# Editing a minibinder against a Deinococcus RES domain protein

Target, a RES domain-containing protein from Deinococcus: MLYMFKQQFVSKNQTYVHAQPVDGPVTTAPHWFDDAPISLIPPHPTYQLNTQCVGVDLLPTGDIKSLYSEALIDVLAAFDVRFEIFPVTLLDRAGKEASKRYALFHLLEVQSPVARRVPDAHGVMQLLPMSQRFAADAPSIFRPATHANLIFVTPSVKEAIETRGLSGCAFEAVDDHFAPRSFNPR

Starting binder, 63 residues: MKLLAQIIQVGDKYEPSEDDFTANISKLSTGEKVGTITFKSEEDMDEKLQDYADKHNATIIVN

Modelled complex:
Amino acid sequence: MLYMFKQQFVSKNQTYVHAQPVDGPVTTAPHWFDDAPISLIPPHPTYQLNTQCVGVDLLPTGDIKSLYSEALIDVLAAFDVRFEIFPVTLLDRAGKEASKRYALFHLLEVQSPVARRVPDAHGVMQLLPMSQRFAADAPSIFRPATHANLIFVTPSVKEAIETRGLSGCAFEAVDDHFAPRSFNPR
Amino acid sequence: MKLLAQIIQVGDKYEPSEDDFTANISKLSTGEKVGTITFKSEEDMDEKLQDYADKHNATIIVN
């Protein structure tokens, strides 16, 4: 079983918290989707909250990548996976420093899914569910090469995040998500 | 061309009880961001993503 690690949907009656890059986009180039270390990042990346208070450990942004709290990074660091962090300065809505305990997170673990078919109960060849298309020795946290913007995690990683009571984190079963949903040009 | 729509809930107009959503549109293979759309419901999203797919002659996969 694999889970998609994603930002939590904010329910009605909760403050929706996000941050925007102050000096234009930071996570825009293809480097943030490959498995190579980031060689260049703008100095002192700065993001500004839409609120006066920091409220979530996985903080959505106007960029492609969310910001990770130090508490979230500490949980992920307990797993045997390669990643890089780039500390950011986080400003509140008024432009005053709210935190320096957030970072951009670049996961270096990428895995290619295998197109493998197995017979179902009626002998009809079926493509394996997406969660079952990866090597048994795949990392506990990785990006699928076919969807390199996504992060897949094992149940043990999900449990570790949930046990720490971190906020802003959600999980969707990979096999439920990869029931096909797409829009083709007409 | 294959594109990815990554749904996020953001906006300068948010109230706790209101949902304005944003989808970042990126190239599926490279992650290069090529656009954004905003929407207020799943039905609005579907309509706008279909229009985007038509305009750009692209298949859009939703995250």

The site consisted mainly of target loops. The binder's helix gathered L49, Q50 and A53 around target F183, flanked by salt bridges from binder E42 and D46 to target R181 and from binder D54 to target R186. Binder strands and loops reached toward target F9, Y16, H18 and N149.

All structures and binding outcomes here came from computation, not experiment.

## F21V+K33N

Binder F21 had no lasting target contact, and K33 grazed target T28 and G62. In the F21V+K33N variant, predicted recognition of the target was essentially intact. Its placement was uncertain, however, and the starting binder remained the working design.

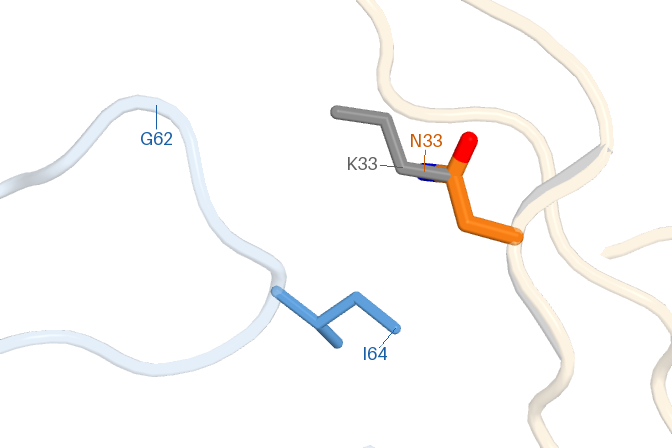
K33N near target G62 and I64, with the old side chain gray, the new one orange and target residues blue. Dashes in these pictures mark polar contacts in a single prediction; the description keeps to bonds found in a majority of the models.

## Y14H+L49F

Binder Y14 made no regular contact, while helix residue L49 lay against target F183. Y14H+L49F gave an equivalent predicted binder and was not kept. F49 still met target F183, and the pose shifted, bringing binder L4 against target F33. An aromatic ring could apparently stand in for leucine.

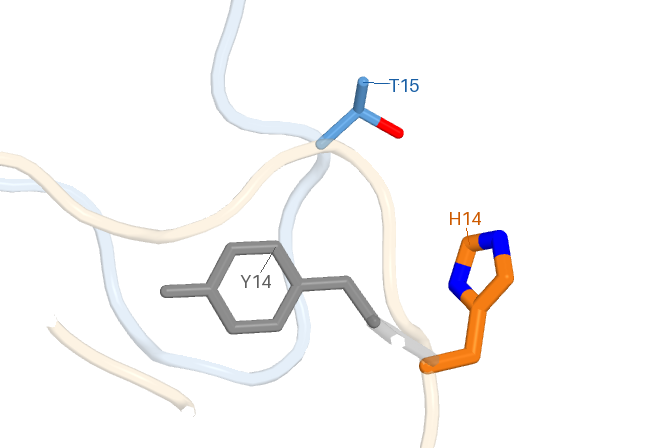
Y14H near target T15.

## Q50N

On the helix, binder Q50 rested against target F183 and R186 and hydrogen-bonded to the N184 backbone. According to the prediction, Q50N bound worse than the working design. No reliable pose emerged, but asparagine is one methylene shorter, so its amide may have fallen short of that backbone.

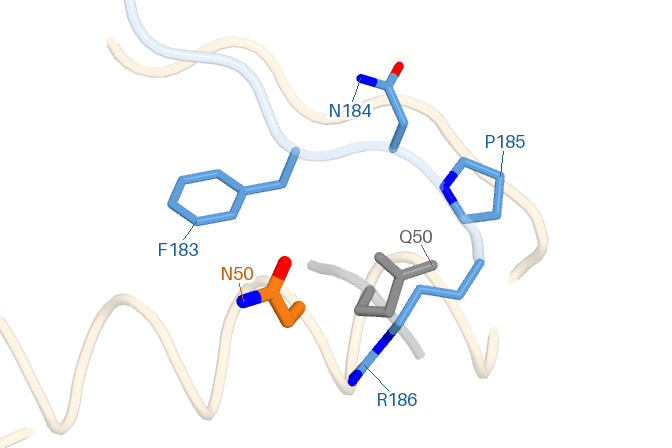
Q50N with target F183, N184, P185 and R186.

## S17I+Q50K

Binder loop residue S17 had no stable contact, whereas Q50 touched target F183, N184 and R186. The S17I+Q50K variant's modelled affinity seemed lower, and its pose was unresolved. Lysine lacks the amide and could repel target R186, although S17I may also have contributed.

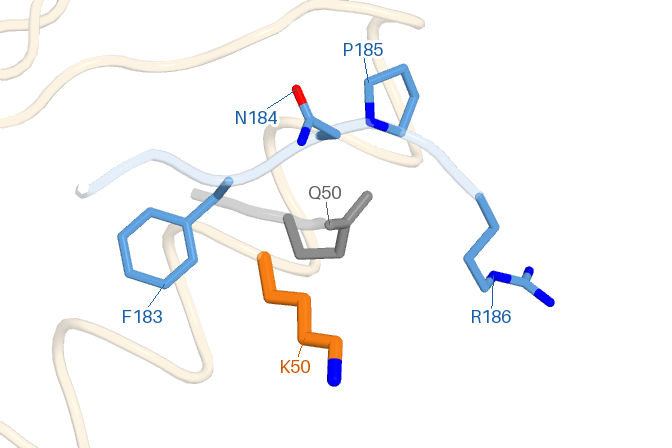
Q50K beside target F183, N184 and R186.

## Q6K+I8W

Binder Q6, on the first strand, brushed target I64, and loop residue I8 brushed target Y16 and T61. With Q6K+I8W, predicted recognition was better, and this became the working design.

In a shifted pose, K6 hydrogen-bonded to the backbone of target T61, D63 and I64. W8 lay against target H18, Q20, T61 and G62, and binder I7 gained contact with target F9. Lysine's ammonium group suits exposed carbonyls, and tryptophan offers a broad surface, so either edit or both could have helped.

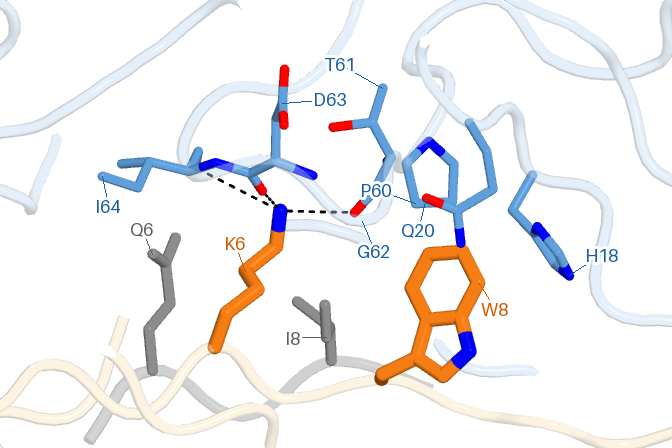
Q6K+I8W with target H18, Q20, T61, G62, D63 and I64.

## K6Q+N63G

Binder K6 bonded to the target's T61–I64 loop, and the binder's terminal N63 only skimmed target N149. Relative to the working design, K6Q+N63G made a poorer predicted binder, with no dependable pose. Glutamine had made little contact at position 6 before, so losing lysine was a plausible cause, though the glycine's effect was not separated.

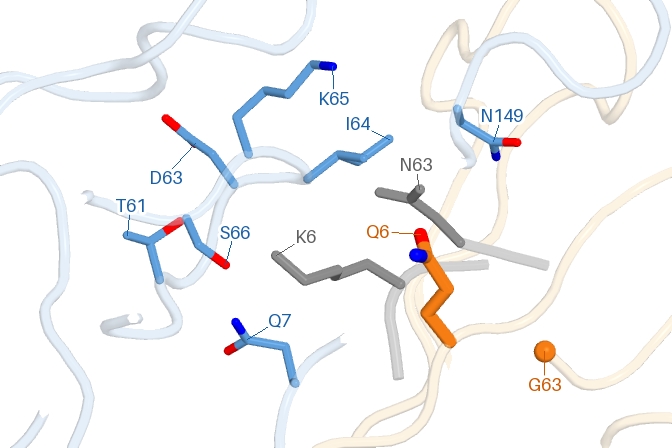
K6Q+N63G with target T61, D63, I64 and N149.

## S29F+A53L

Binder loop residue S29 lightly touched target P30, and helix residue A53 sat against target F183. The prediction had S29F+A53L binding far worse than the working design. It could not be placed with confidence, and either larger side chain might have crowded the interface.

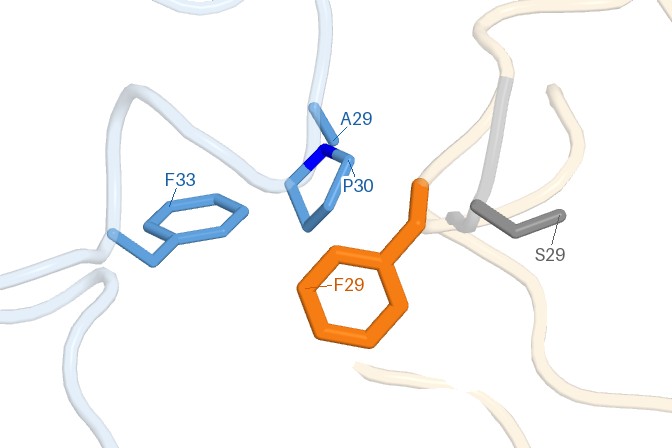
S29F near target A29, P30 and F33.

## L4I+A58R

Binder L4 grazed target I64, and loop residue A58 grazed target F183, N184 and P185. The computed affinity of L4I+A58R appeared about the same, so the working design stood. I4 settled against target F33 and I64, while R58 stayed at the margin. The extra hydrophobic contact brought no evident net gain.

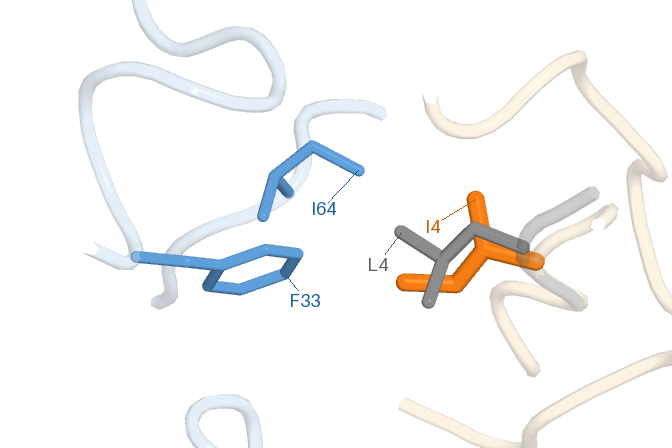
L4I with target F33 and I64.

## L49M

Binder L49 formed part of the hydrophobic surface against target F183. In the L49M variant, predicted recognition was poorer and the pose uncertain. Since phenylalanine had been tolerated, hydrophobicity alone seemed insufficient. Flexible methionine may offer a less well-defined surface than leucine or a ring.

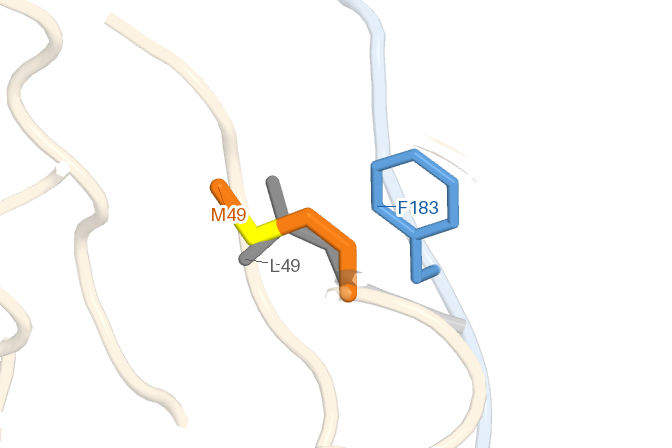
L49M beside target F183.

## S26F+T59N

Binder S26, on the second strand, had no persistent contact, and T59, on the fourth, hydrogen-bonded to target N184. S26F+T59N made a better predicted binder and became the working design.

F26 now lay against target D63 and I64, and N59 kept the bond to target N184. Binder K6 gained a hydrogen bond to target T61, while binder E42 lost its packing against target R181. The ring's new contact was a likely benefit, but neither edit was tried alone.

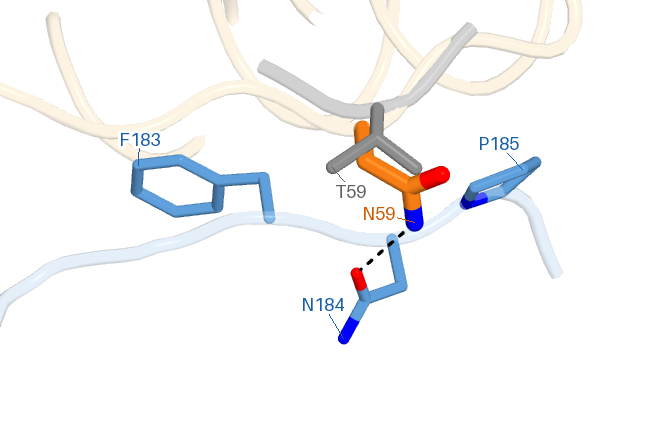
T59N with target F183, N184 and P185.

## I7L+F26V

Binder I7 leaned on target F9, and F26 covered target D63 and I64. By the prediction, I7L+F26V bound worse than the working design. L7 retained the F9 contact, but V26 only just reached target I64, and binder N24 lost its bond to the target G62 backbone. Valine was probably too small to replace the ring.

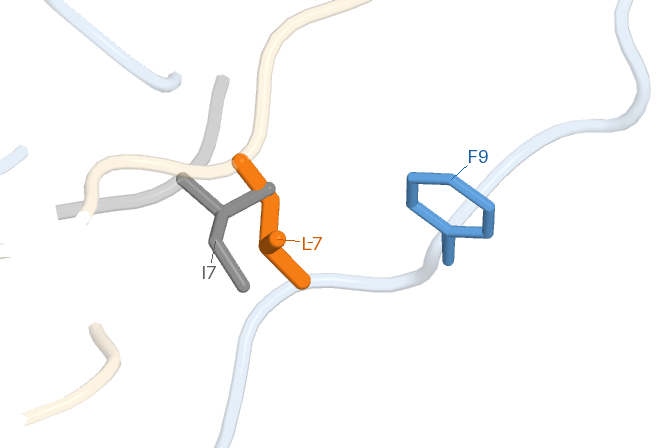
I7L beside target F9.

## K6E+A53T

Binder K6 hydrogen-bonded to target T61 and D63 and lay along I64, while A53 met target F183. The expected affinity of K6E+A53T was lower. E6 held no consistent contact, whereas T53 touched target F183, N184 and P185. A carboxylate cannot donate lysine's hydrogen bonds and may be repelled by target D63, though the larger T53 could share responsibility.

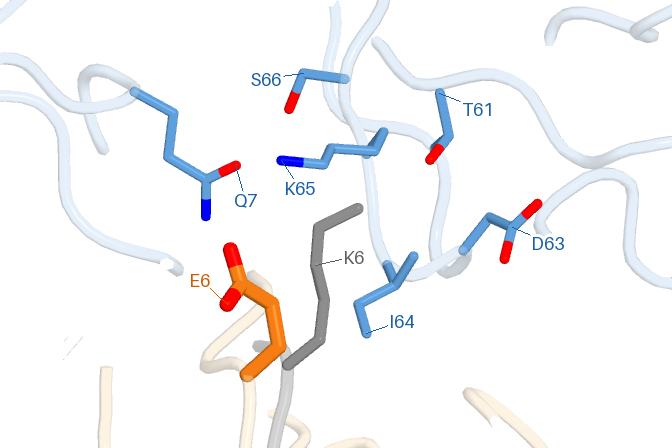
K6E with target T61, D63, I64 and S66.

## K6D+F26T

Binder K6 and F26 both engaged target D63 and I64, with K6 also bonding to T61. In the K6D+F26T variant, predicted recognition was far poorer. D6 scarcely reached target I64, T26 contacted I64 alone, and binder L4 and L28 lost contact with target F33. Removing both the charged donor and the ring probably loosened this whole side of the interface.

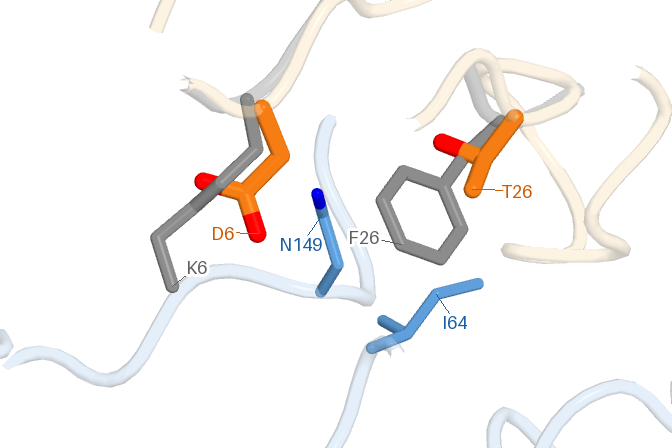
K6D+F26T near target I64 and N149.

## F26Y+Q50Y

Binder F26 rested on target D63 and I64, while Q50 touched target F183 and R186 and bonded to the N184 backbone. F26Y+Q50Y made a far poorer predicted binder than the working design.

Y26 kept contact with target I64 and bonded to the G62 backbone, while binder N24 lost its own bond there. Y50 still touched target F183 and R186 but made no bond to N184. That loss fitted the earlier Q50 edits, although Y26 could not be excluded as a cause.

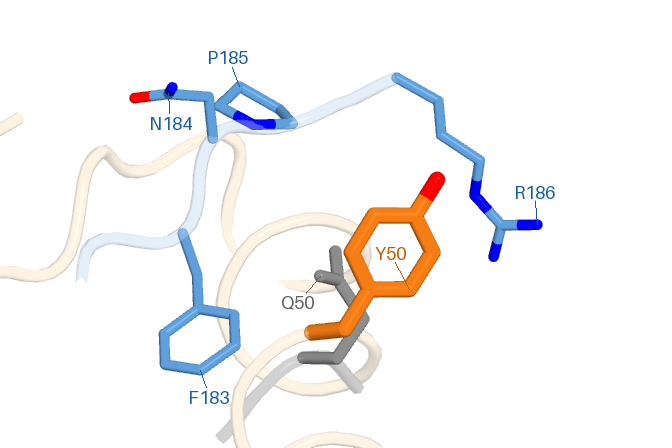
Q50Y with target F183, N184 and R186.

## I61D

On the fourth strand, binder I61 lay against target N149. According to the prediction, I61D bound better, and it became the working design. D61 hydrogen-bonded to target S182, suggesting that a polar acceptor suited this spot better than a hydrocarbon. The gain came despite losing the salt bridge from binder D51 to target R186 and the bond from binder N59 to target N184.

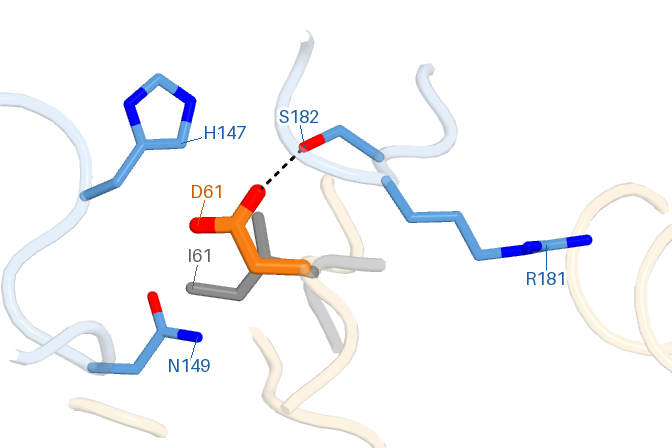
I61D with target H147, N149, R181 and S182.

## A53W

The methyl group of binder A53 contacted target F183. The A53W variant's modelled affinity appeared far lower. W53 lay against target N184 and P185 instead, and a new contact between binder E18 and target K12 did not compensate. This lone edit suggested that there was little room beside F183.

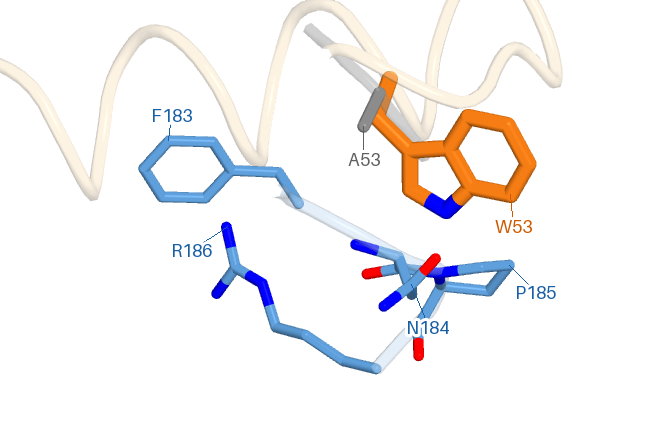
A53W with target F183, N184, P185 and R186.

## L28P+A53M

Binder loop residue L28 contacted target F33, and A53 contacted target F183. With L28P+A53M, predicted recognition was far poorer, and no trustworthy pose was found. Proline may have distorted the loop, methionine may have crowded F183, or both.

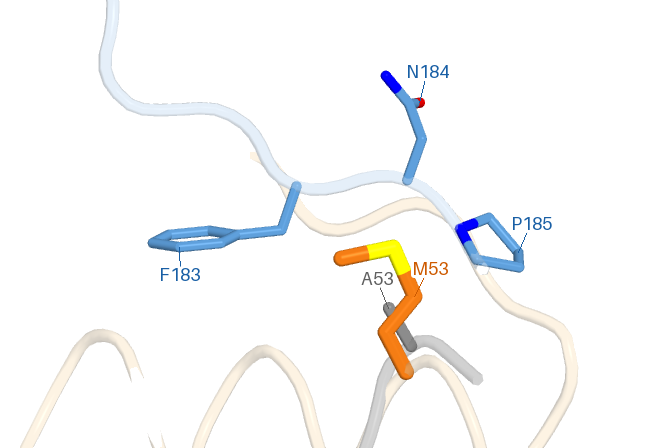
A53M near target F183, N184 and P185.

## A53L+A58L

Binder A53 sat against target F183, with A58 at the fringe of target F183, N184 and P185. Relative to the working design, A53L+A58L made a far poorer predicted binder. L53 still touched target F183, L58 remained peripheral, and binder W8 and Q9 gained contacts with target Y16 and V10, respectively. These contacts did not explain the decline, but every design that enlarged position 53 had fared worse.

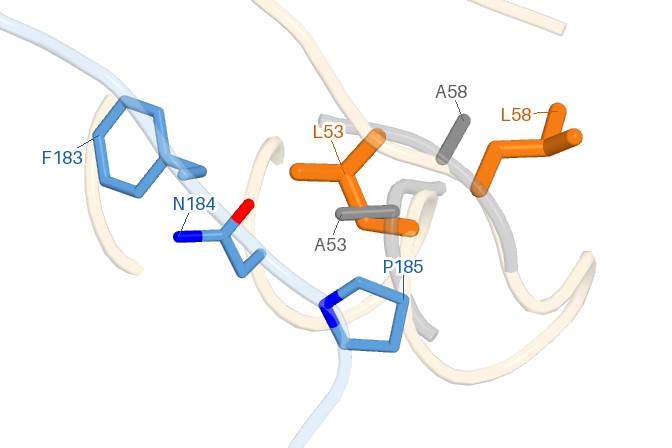
A53L+A58L with target F183, N184 and P185.

## The resulting binder

The best design carried Q6K+I8W+S26F+T59N+I61D. It was predicted to bind far better than the starting binder, with a confidently modelled interface.

Final sequence: MKLLAKIWQVGDKYEPSEDDFTANIFKLSTGEKVGTITFKSEEDMDEKLQDYADKHNANIDVN

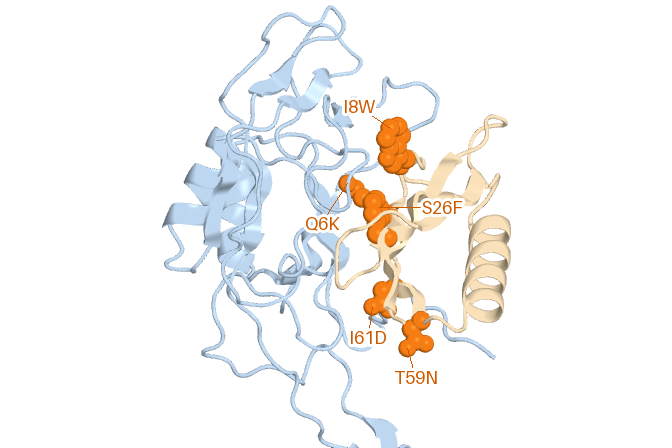
The whole final complex, with the target pale blue, the binder pale orange and side chains that differ from the start as orange spheres.

## What this target wants

Around target F183, the predictions favored leucine or phenylalanine at binder position 49, glutamine at 50 to bond with the target N184 backbone, and a small alanine at 53. Acidic binder residues 42, 46 and 54 paired with target R181 and R186 in the final model, though they were never varied. On the adjoining strand, binder I60 and V62 made backbone bonds to target F183 and R181, and aspartate was favored at 61, facing target S182.

At the target's T61–I64 loop, the favored combination was lysine at binder position 6 for hydrogen bonds, tryptophan at 8 reaching across to target H18 and Q20, and phenylalanine at 26 over target D63 and I64. This evidence came from paired edits, so their individual shares remained uncertain.

The predictions argued against methionine at binder position 49, replacing Q50 and enlarging A53, and, less directly, against acidic residues at 6 or small ones at 26.